The target is an NADPH-dependent FMN reductase-like domain-containing protein from Eggerthellaceae.

Target sequence: MGTWVVINGSPRLNGKCARIIRMLKMSIEQSYPEVNLVEYEVGCMDVSGCNGCEFCKTNDGCIIEDDMTQFIDDLDTAERVFLVSPIYFAGAPSQLKAVLDRLQPFFWPYLERRKRGEPLPAKRPLSLFVVGDGGDPHGYEPLVASVRSSMALAGFAIEETVPLIGIDRLKREHLGKWGVA

Starting binder sequence: DDEETLEDLLEIFRQAAPHASRGIAFFLAKGIIYARPDPEFLEAFREVAESNDFSSEQIREVEQIYYDRAR

The two are predicted to dock like this:
Amino acid sequence: MGTWVVINGSPRLNGKCARIIRMLKMSIEQSYPEVNLVEYEVGCMDVSGCNGCEFCKTNDGCIIEDDMTQFIDDLDTAERVFLVSPIYFAGAPSQLKAVLDRLQPFFWPYLERRKRGEPLPAKRPLSLFVVGDGGDPHGYEPLVASVRSSMALAGFAIEETVPLIGIDRLKREHLGKWGVA
Amino acid sequence: DDEETLEDLLEIFRQAAPHASRGIAFFLAKGIIYARPDPEFLEAFREVAESNDFSSEQIREVEQIYYDRAR
Repeated sequence: MGTWVVINGSPRLNGKCARIIRMLKMSIEQSYPEVNLVEYEVGCMDVSGCNGCEFCKTNDGCIIEDDMTQFIDDLDTAERVFLVSPIYFAGAPSQLKAVLDRLQPFFWPYLERRKRGEPLPAKRPLSLFVVGDGGDPHGYEPLVASVRSSMALAGFAIEETVPLIGIDRLKREHLGKWGVA
Repeated sequence: DDEETLEDLLEIFRQAAPHASRGIAFFLAKGIIYARPDPEFLEAFREVAESNDFSSEQIREVEQIYYDRAR
């Protein structure tokens, strides 16, 4: 049975994204009990941002040794990804963005395939859940675009984006007091 | 679990289901009903199913999970 990856893109370990992750796990366990489910929380991962050094252009993988190594291995074998992310200033939280940027090693084989005129392999599905209070006047398209661009290189296409805007039990002004847009 | 968690799950389902594909909405409904066989979740599912053209087989499957779990 295949591997599915579930990613909590929030730096908060017990927030709304964690509740959505728990709901997804219940649904996966009910509908696909034989799936090997692998979970990642960007708030718990030891990941440095990409240095832009281009080591991965001429070598296998990134020179930085951290939690990205296992994460990339799991993406290589995954049949499906669920990504749950809050909206931070219309985009991804810095912790999630660091993970997405570290997918750069996938770019160079993709580029070579394009230069040879080879068709791209079929992409595997990613479901993106976007969590916010609805206060960002610029929406969340930068978050979606960042996920689309990076995960496409890893072999995934966004099958659907599920916005969960305004989903909380607290008033907007209460959450704004704590700095979450 | 507690009442706050149940209310969060209900709110999440009602907001996600109209925007998600029928496949994802059905997938979520099965998981939630199995874990929390609550009549409010069943009613929320029925409202979504009528609005989103769920098949009779899909509706029966969720309802059967509810009745099996609610005993």

Every structure and binding outcome here comes from prediction, and none has been measured.

Design 1. Is the Thr5Leu variant predicted to lose affinity for the target?

Result: No, predicted affinity is about the same. The starting binder has no reliably modelled position on the target, and the new leucine in its first helix only grazes the target's Arg22 and Met26, probably burying too little surface to matter. The starting sequence remains the working design.

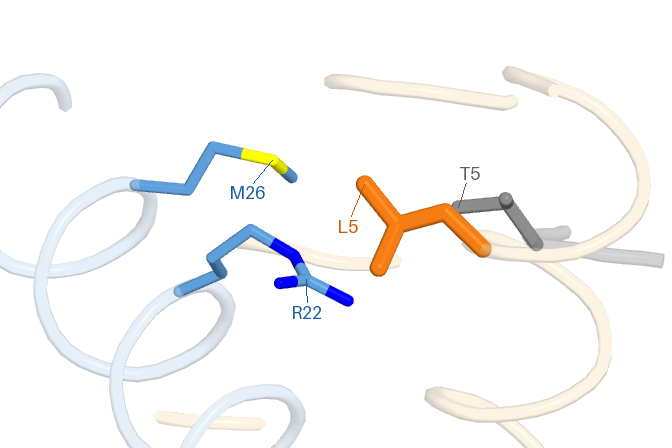
Thr5Leu near the target's Arg22 and Met26, with the old side chain in gray, the new one in orange and target residues in blue. These views use one predicted model apiece and draw its polar contacts as dashes; the discussion ignores those that don't recur across predictions.

Design 2. Are Glu7Gln and Leu28Lys together deleterious to binding?

Result: Yes, they are predicted to be deleterious. The swaps remove a negative charge from the first helix and replace a hydrophobic side chain with a positive one in the second. Neither version docks convincingly, so contacts cannot explain the decline. Both swaps are dropped.

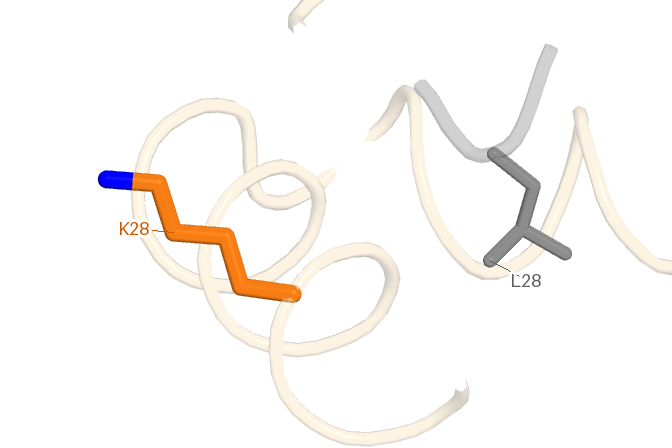
Leu28Lys, with the old binder laid onto the new pose and no target residue close enough to draw.

Design 3. Tighter or looser binding after Glu7Thr, Gln15Asn and Ser21Asn?

Result: Looser, in the prediction. Two polar side chains in the first helix become shorter, and the loop serine that follows becomes a larger amide. Placement is still uncertain, so no single swap can be blamed, and none is kept.

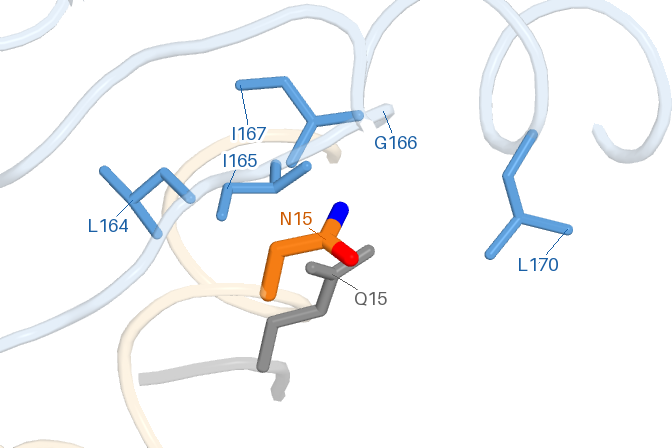
Gln15Asn beside the target's Leu164, Ile165 and Ile167.

Design 4. Do Ile12Val, Phe27Gln and Tyr34Ala cost us anything in binding?

Result: Yes, computed binding is weaker. These swaps trim a hydrophobic side chain in the first helix and remove two aromatic rings from the second. Less nonpolar surface could be the cause, but there are no dependable contacts to check. The working design is unchanged.

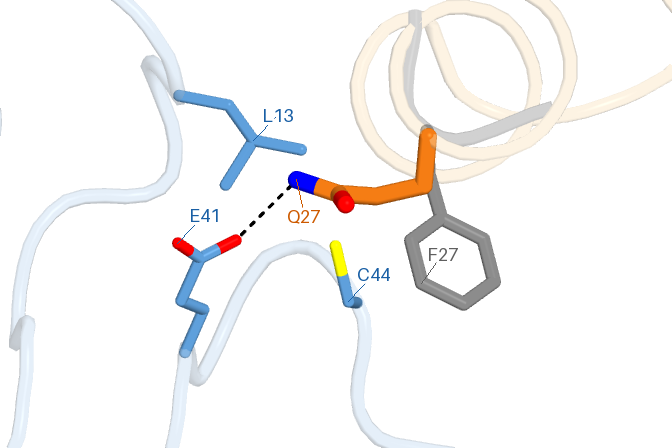
Phe27Gln with the target's Leu13, Glu41 and Cys44, the old binder laid onto the new pose.

Design 5. Is Ser21Leu harmful or helpful to the complex?

Result: Harmful, according to the model. The loop between the first two helices trades a small hydroxyl-bearing side chain for a bulky one that cannot hydrogen bond. With no settled binding position before or after, the reason stays open. Serine is retained.

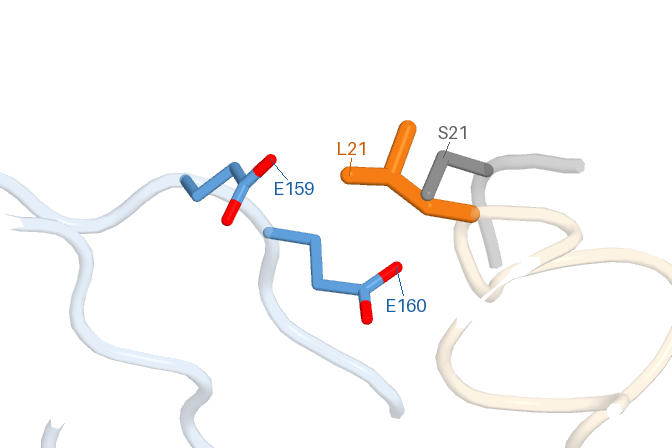
Ser21Leu near the target's Glu159 and Glu160.

Design 6. Does the Tyr34Phe variant lose affinity for the target?

Result: No, affinity is expected to be roughly preserved. This second-helix residue keeps its ring and loses its hydroxyl. Since the binder still lacks a clear docking site, the tie says little about what the position needs. The swap is not adopted.

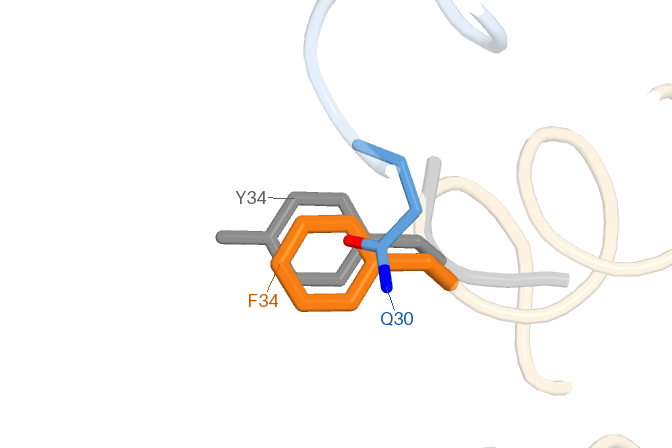
Tyr34Phe next to the target's Gln30.

Design 7. Is the pair Gln15Glu and Lys30Arg deleterious to binding?

Result: Yes, deleterious as modelled. The first helix gains a negative charge, while the second keeps a positive charge on a larger group. The complex remains too uncertain to tie the loss to any contact, and the starting sequence stays in place.

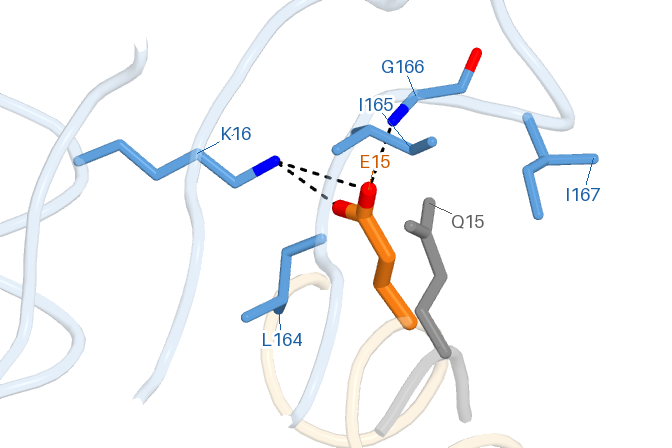
Gln15Glu with the target's Lys16, Leu164 and Ile167.

Design 8. Tighter or looser binding after Asp8Glu and Ile24Thr?

Result: Much tighter, by prediction, and the binder now takes up a well-defined position. Glu8 in the first helix forms a salt bridge with the target's Arg19, despite lying near the like-charged target Asp168. Thr24 in the second helix rests against the target's strand residue Glu160 and hydrogen bonds to it.

Glutamate reaches farther than aspartate, and threonine offers a hydroxyl that isoleucine lacks, so either swap could be responsible. Both enter the working design.

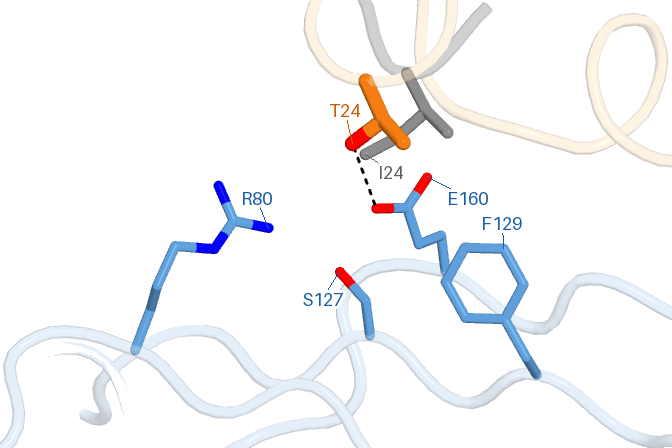
Ile24Thr among the target's Arg80, Ser127, Phe129 and Glu160.

Design 9. Do Ile12Asn, Ala20Pro and Phe27Ile cost us anything in binding?

Result: Yes, a great deal of predicted binding is lost, along with any reliable placement. In the working design, Ile12 packs against the target's Met23, and loop residue Ala20 just brushes target Glu160 and Val162. The binder's Phe27 nestles among the target's Ser27, Ile28, Tyr32 and Phe82.

A polar asparagine is a poor match for methionine, proline constrains the loop, and isoleucine cannot cover as much surface as an aromatic ring. Any of these might contribute, and all are rejected.

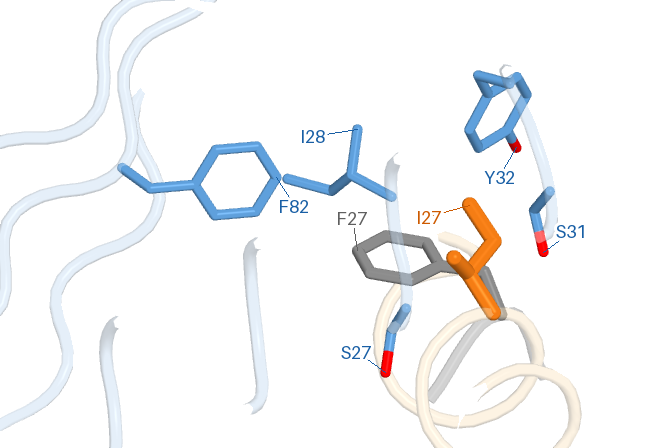
Phe27Ile with the target's Ser27, Ile28, Tyr32 and Phe82, the variant laid onto the earlier design's pose.

Design 10. Are Glu7Met, Glu11Gln and Leu28Ala harmful or helpful to the complex?

Result: Very harmful in the model, which no longer places the binder with confidence. Beforehand, Glu7 has no consistent partner, Glu11 leans on the target's Ile167, and Leu28 lightly touches target Met23, Leu24 and Ser27. These modest contacts do not account for so large a loss, though shrinking Leu28 might weaken the binder's own core. The working design stands.

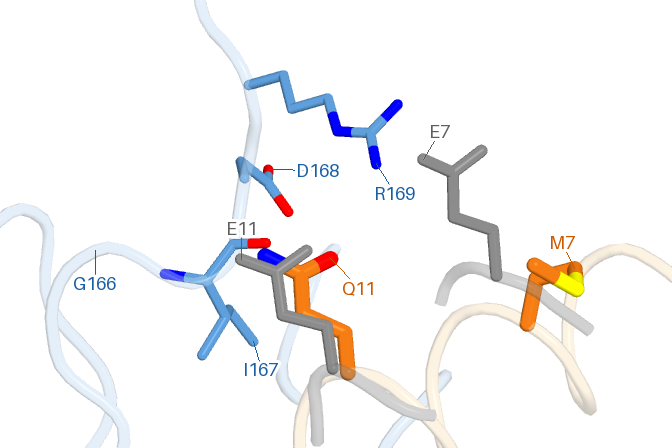
Glu11Gln and Glu7Met near the target's Ile167, Asp168 and Arg169, the variant laid onto the earlier design's pose.

Design 11. Does the Gln15Leu variant lose affinity for the target?

Result: No, it gains predicted affinity. Gln15, in the first helix, lies against the target's Leu164 and Ile167 and hydrogen bonds to the backbone of target Ile165. Leucine gives up that bond but keeps both packing partners, and the binder's Leu28 now presses on the target's Met23. A nonpolar side chain apparently suits this hydrophobic patch well enough to outweigh the lost bond. Leu15 joins the working design.

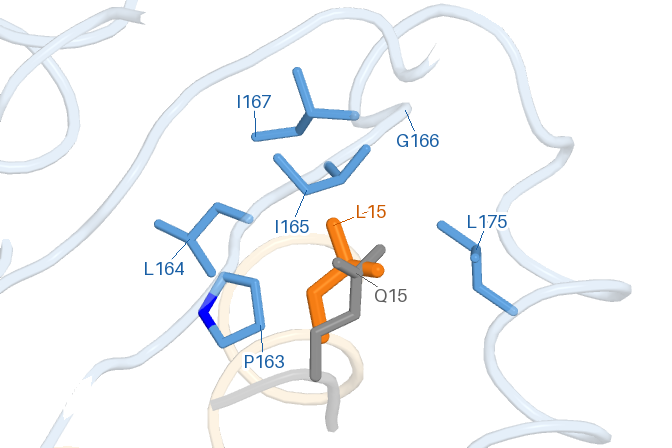
Gln15Leu beside the target's Leu164, Ile165 and Ile167.

Design 12. Is the combination of Glu7Ala, Glu11Ala and His19Tyr deleterious to binding?

Result: No; it is predicted to be advantageous. All three swaps lie in the first helix. Where Glu7 had no stable contact, Ala7 fits against the target's Lys171, His174 and Leu175. Ala11 keeps the contact with target Ile167 and adds Leu170. His19 touched target Val162 and Pro163, whereas Tyr19 holds only Pro163. Elsewhere, the binder's Ile12 reaches target Leu164, and its Glu40 gains a hydrogen bond to target His174.

Small, uncharged side chains may let the helix sit closer to the target, although the swaps' separate effects are unknown. All three are carried forward.

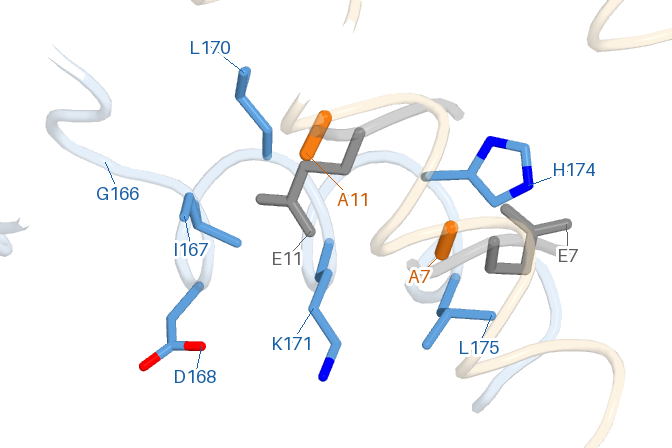
Glu11Ala and Glu7Ala with the target's Ile167, Leu170, Lys171, His174 and Leu175.

Design 13. Tighter or looser binding after Ser21Asp?

Result: Far looser, as computed, with no dependable binding position left. Ser21 hydrogen bonds to the target's Glu160 through both its backbone and its side chain. Aspartate removes the hydroxyl donor and would bring a negative charge up to that glutamate. Leucine also fared worse here, which suggests that the site prefers a small hydrogen-bond donor. The working design keeps Ser21.

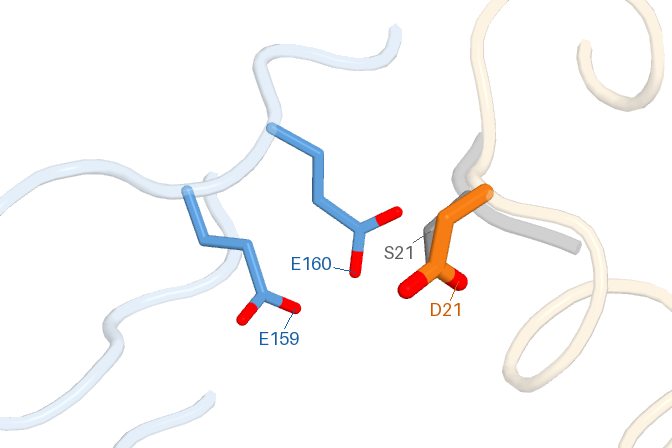
Ser21Asp near the target's Glu159 and Glu160, the variant laid onto the earlier design's pose.

Design 14. Does Lys30Phe cost us anything in binding to the target?

Result: Yes, predicted binding falls sharply. Lys30, in the second helix, hydrogen bonds to the target's Ser31, while phenylalanine instead lies against target Ser27 and Gln30.

The first helix's contacts change too. The binder's Glu4 picks up target Leu175, and its Leu6 and Ala7 meet target Trp178. However, Ala7 leaves target His174, Glu8 loses a salt bridge to target Lys171, and Ile12 parts from target Met23. The ring seems to shift the binder into a poorer fit, and the swap is discarded.

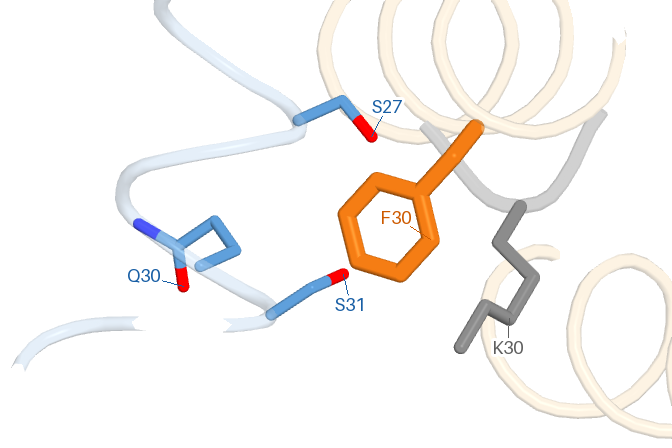
Lys30Phe with the target's Ser27, Gln30 and Ser31.

Design 15. Are Ser21Leu, Glu40Arg and Asp68Arg harmful or helpful to the complex?

Result: Strongly harmful by prediction, and the docking becomes uncertain. Leucine cannot supply Ser21's side-chain hydrogen bond to the target's Glu160. Arginine reverses the charge of Glu40, which had packed and hydrogen bonded against target His174 from the third helix. Asp68, in the fourth helix, had no lasting target contact. The first two swaps are the likelier causes, but this design cannot separate them, and none is kept.

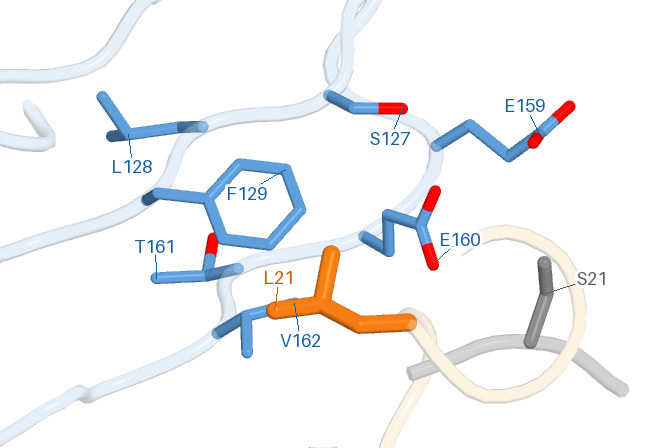
Ser21Leu near the target's Phe129, Glu159, Glu160 and Val162, the variant laid onto the earlier design's pose.

Design 12 is the best overall, carrying Glu7Ala, Asp8Glu, Glu11Ala, Gln15Leu, His19Tyr and Ile24Thr. It has a confidently modelled interface and is predicted to bind far better than the starting binder.

Its sequence: DDEETLAELLAIFRLAAPYASRGTAFFLAKGIIYARPDPEFLEAFREVAESNDFSSEQIREVEQIYYDRAR

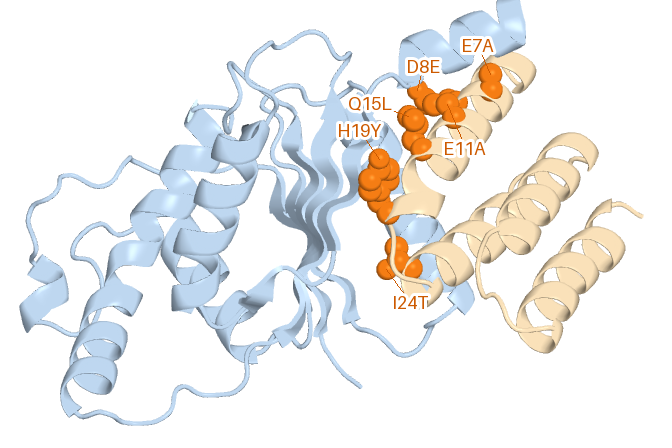
The whole final complex, with the target in pale blue, the binder in pale orange and side chains that differ from the start as orange spheres.

Against this target, the predictions favor a largely nonpolar face on the binder's first helix. Leu15 and Ile12 cover the target's Leu164 and Ile167, with Ile12 also reaching target Ile20 and Met23. Small alanines at binder positions 7 and 11 fit along the target's Ile167 to Leu175 stretch, and the binder's aromatic Phe27 sits against target Ile28, Tyr32 and Phe82.

Around this packing, the models favor matched polar partners: binder Glu8 for target Arg19 and Lys171, the small hydroxyl-bearing Ser21 and Thr24 for target Glu160, Lys30 for target Ser31, and Glu40 for target His174.

The clearest things to avoid, by prediction, are a negative or bulky hydrophobic side chain at binder position 21 and phenylalanine at 30. Making position 12 polar, removing the ring at 27, shrinking 28 or reversing the charge at 40 also looks risky, though those swaps were tried only alongside others.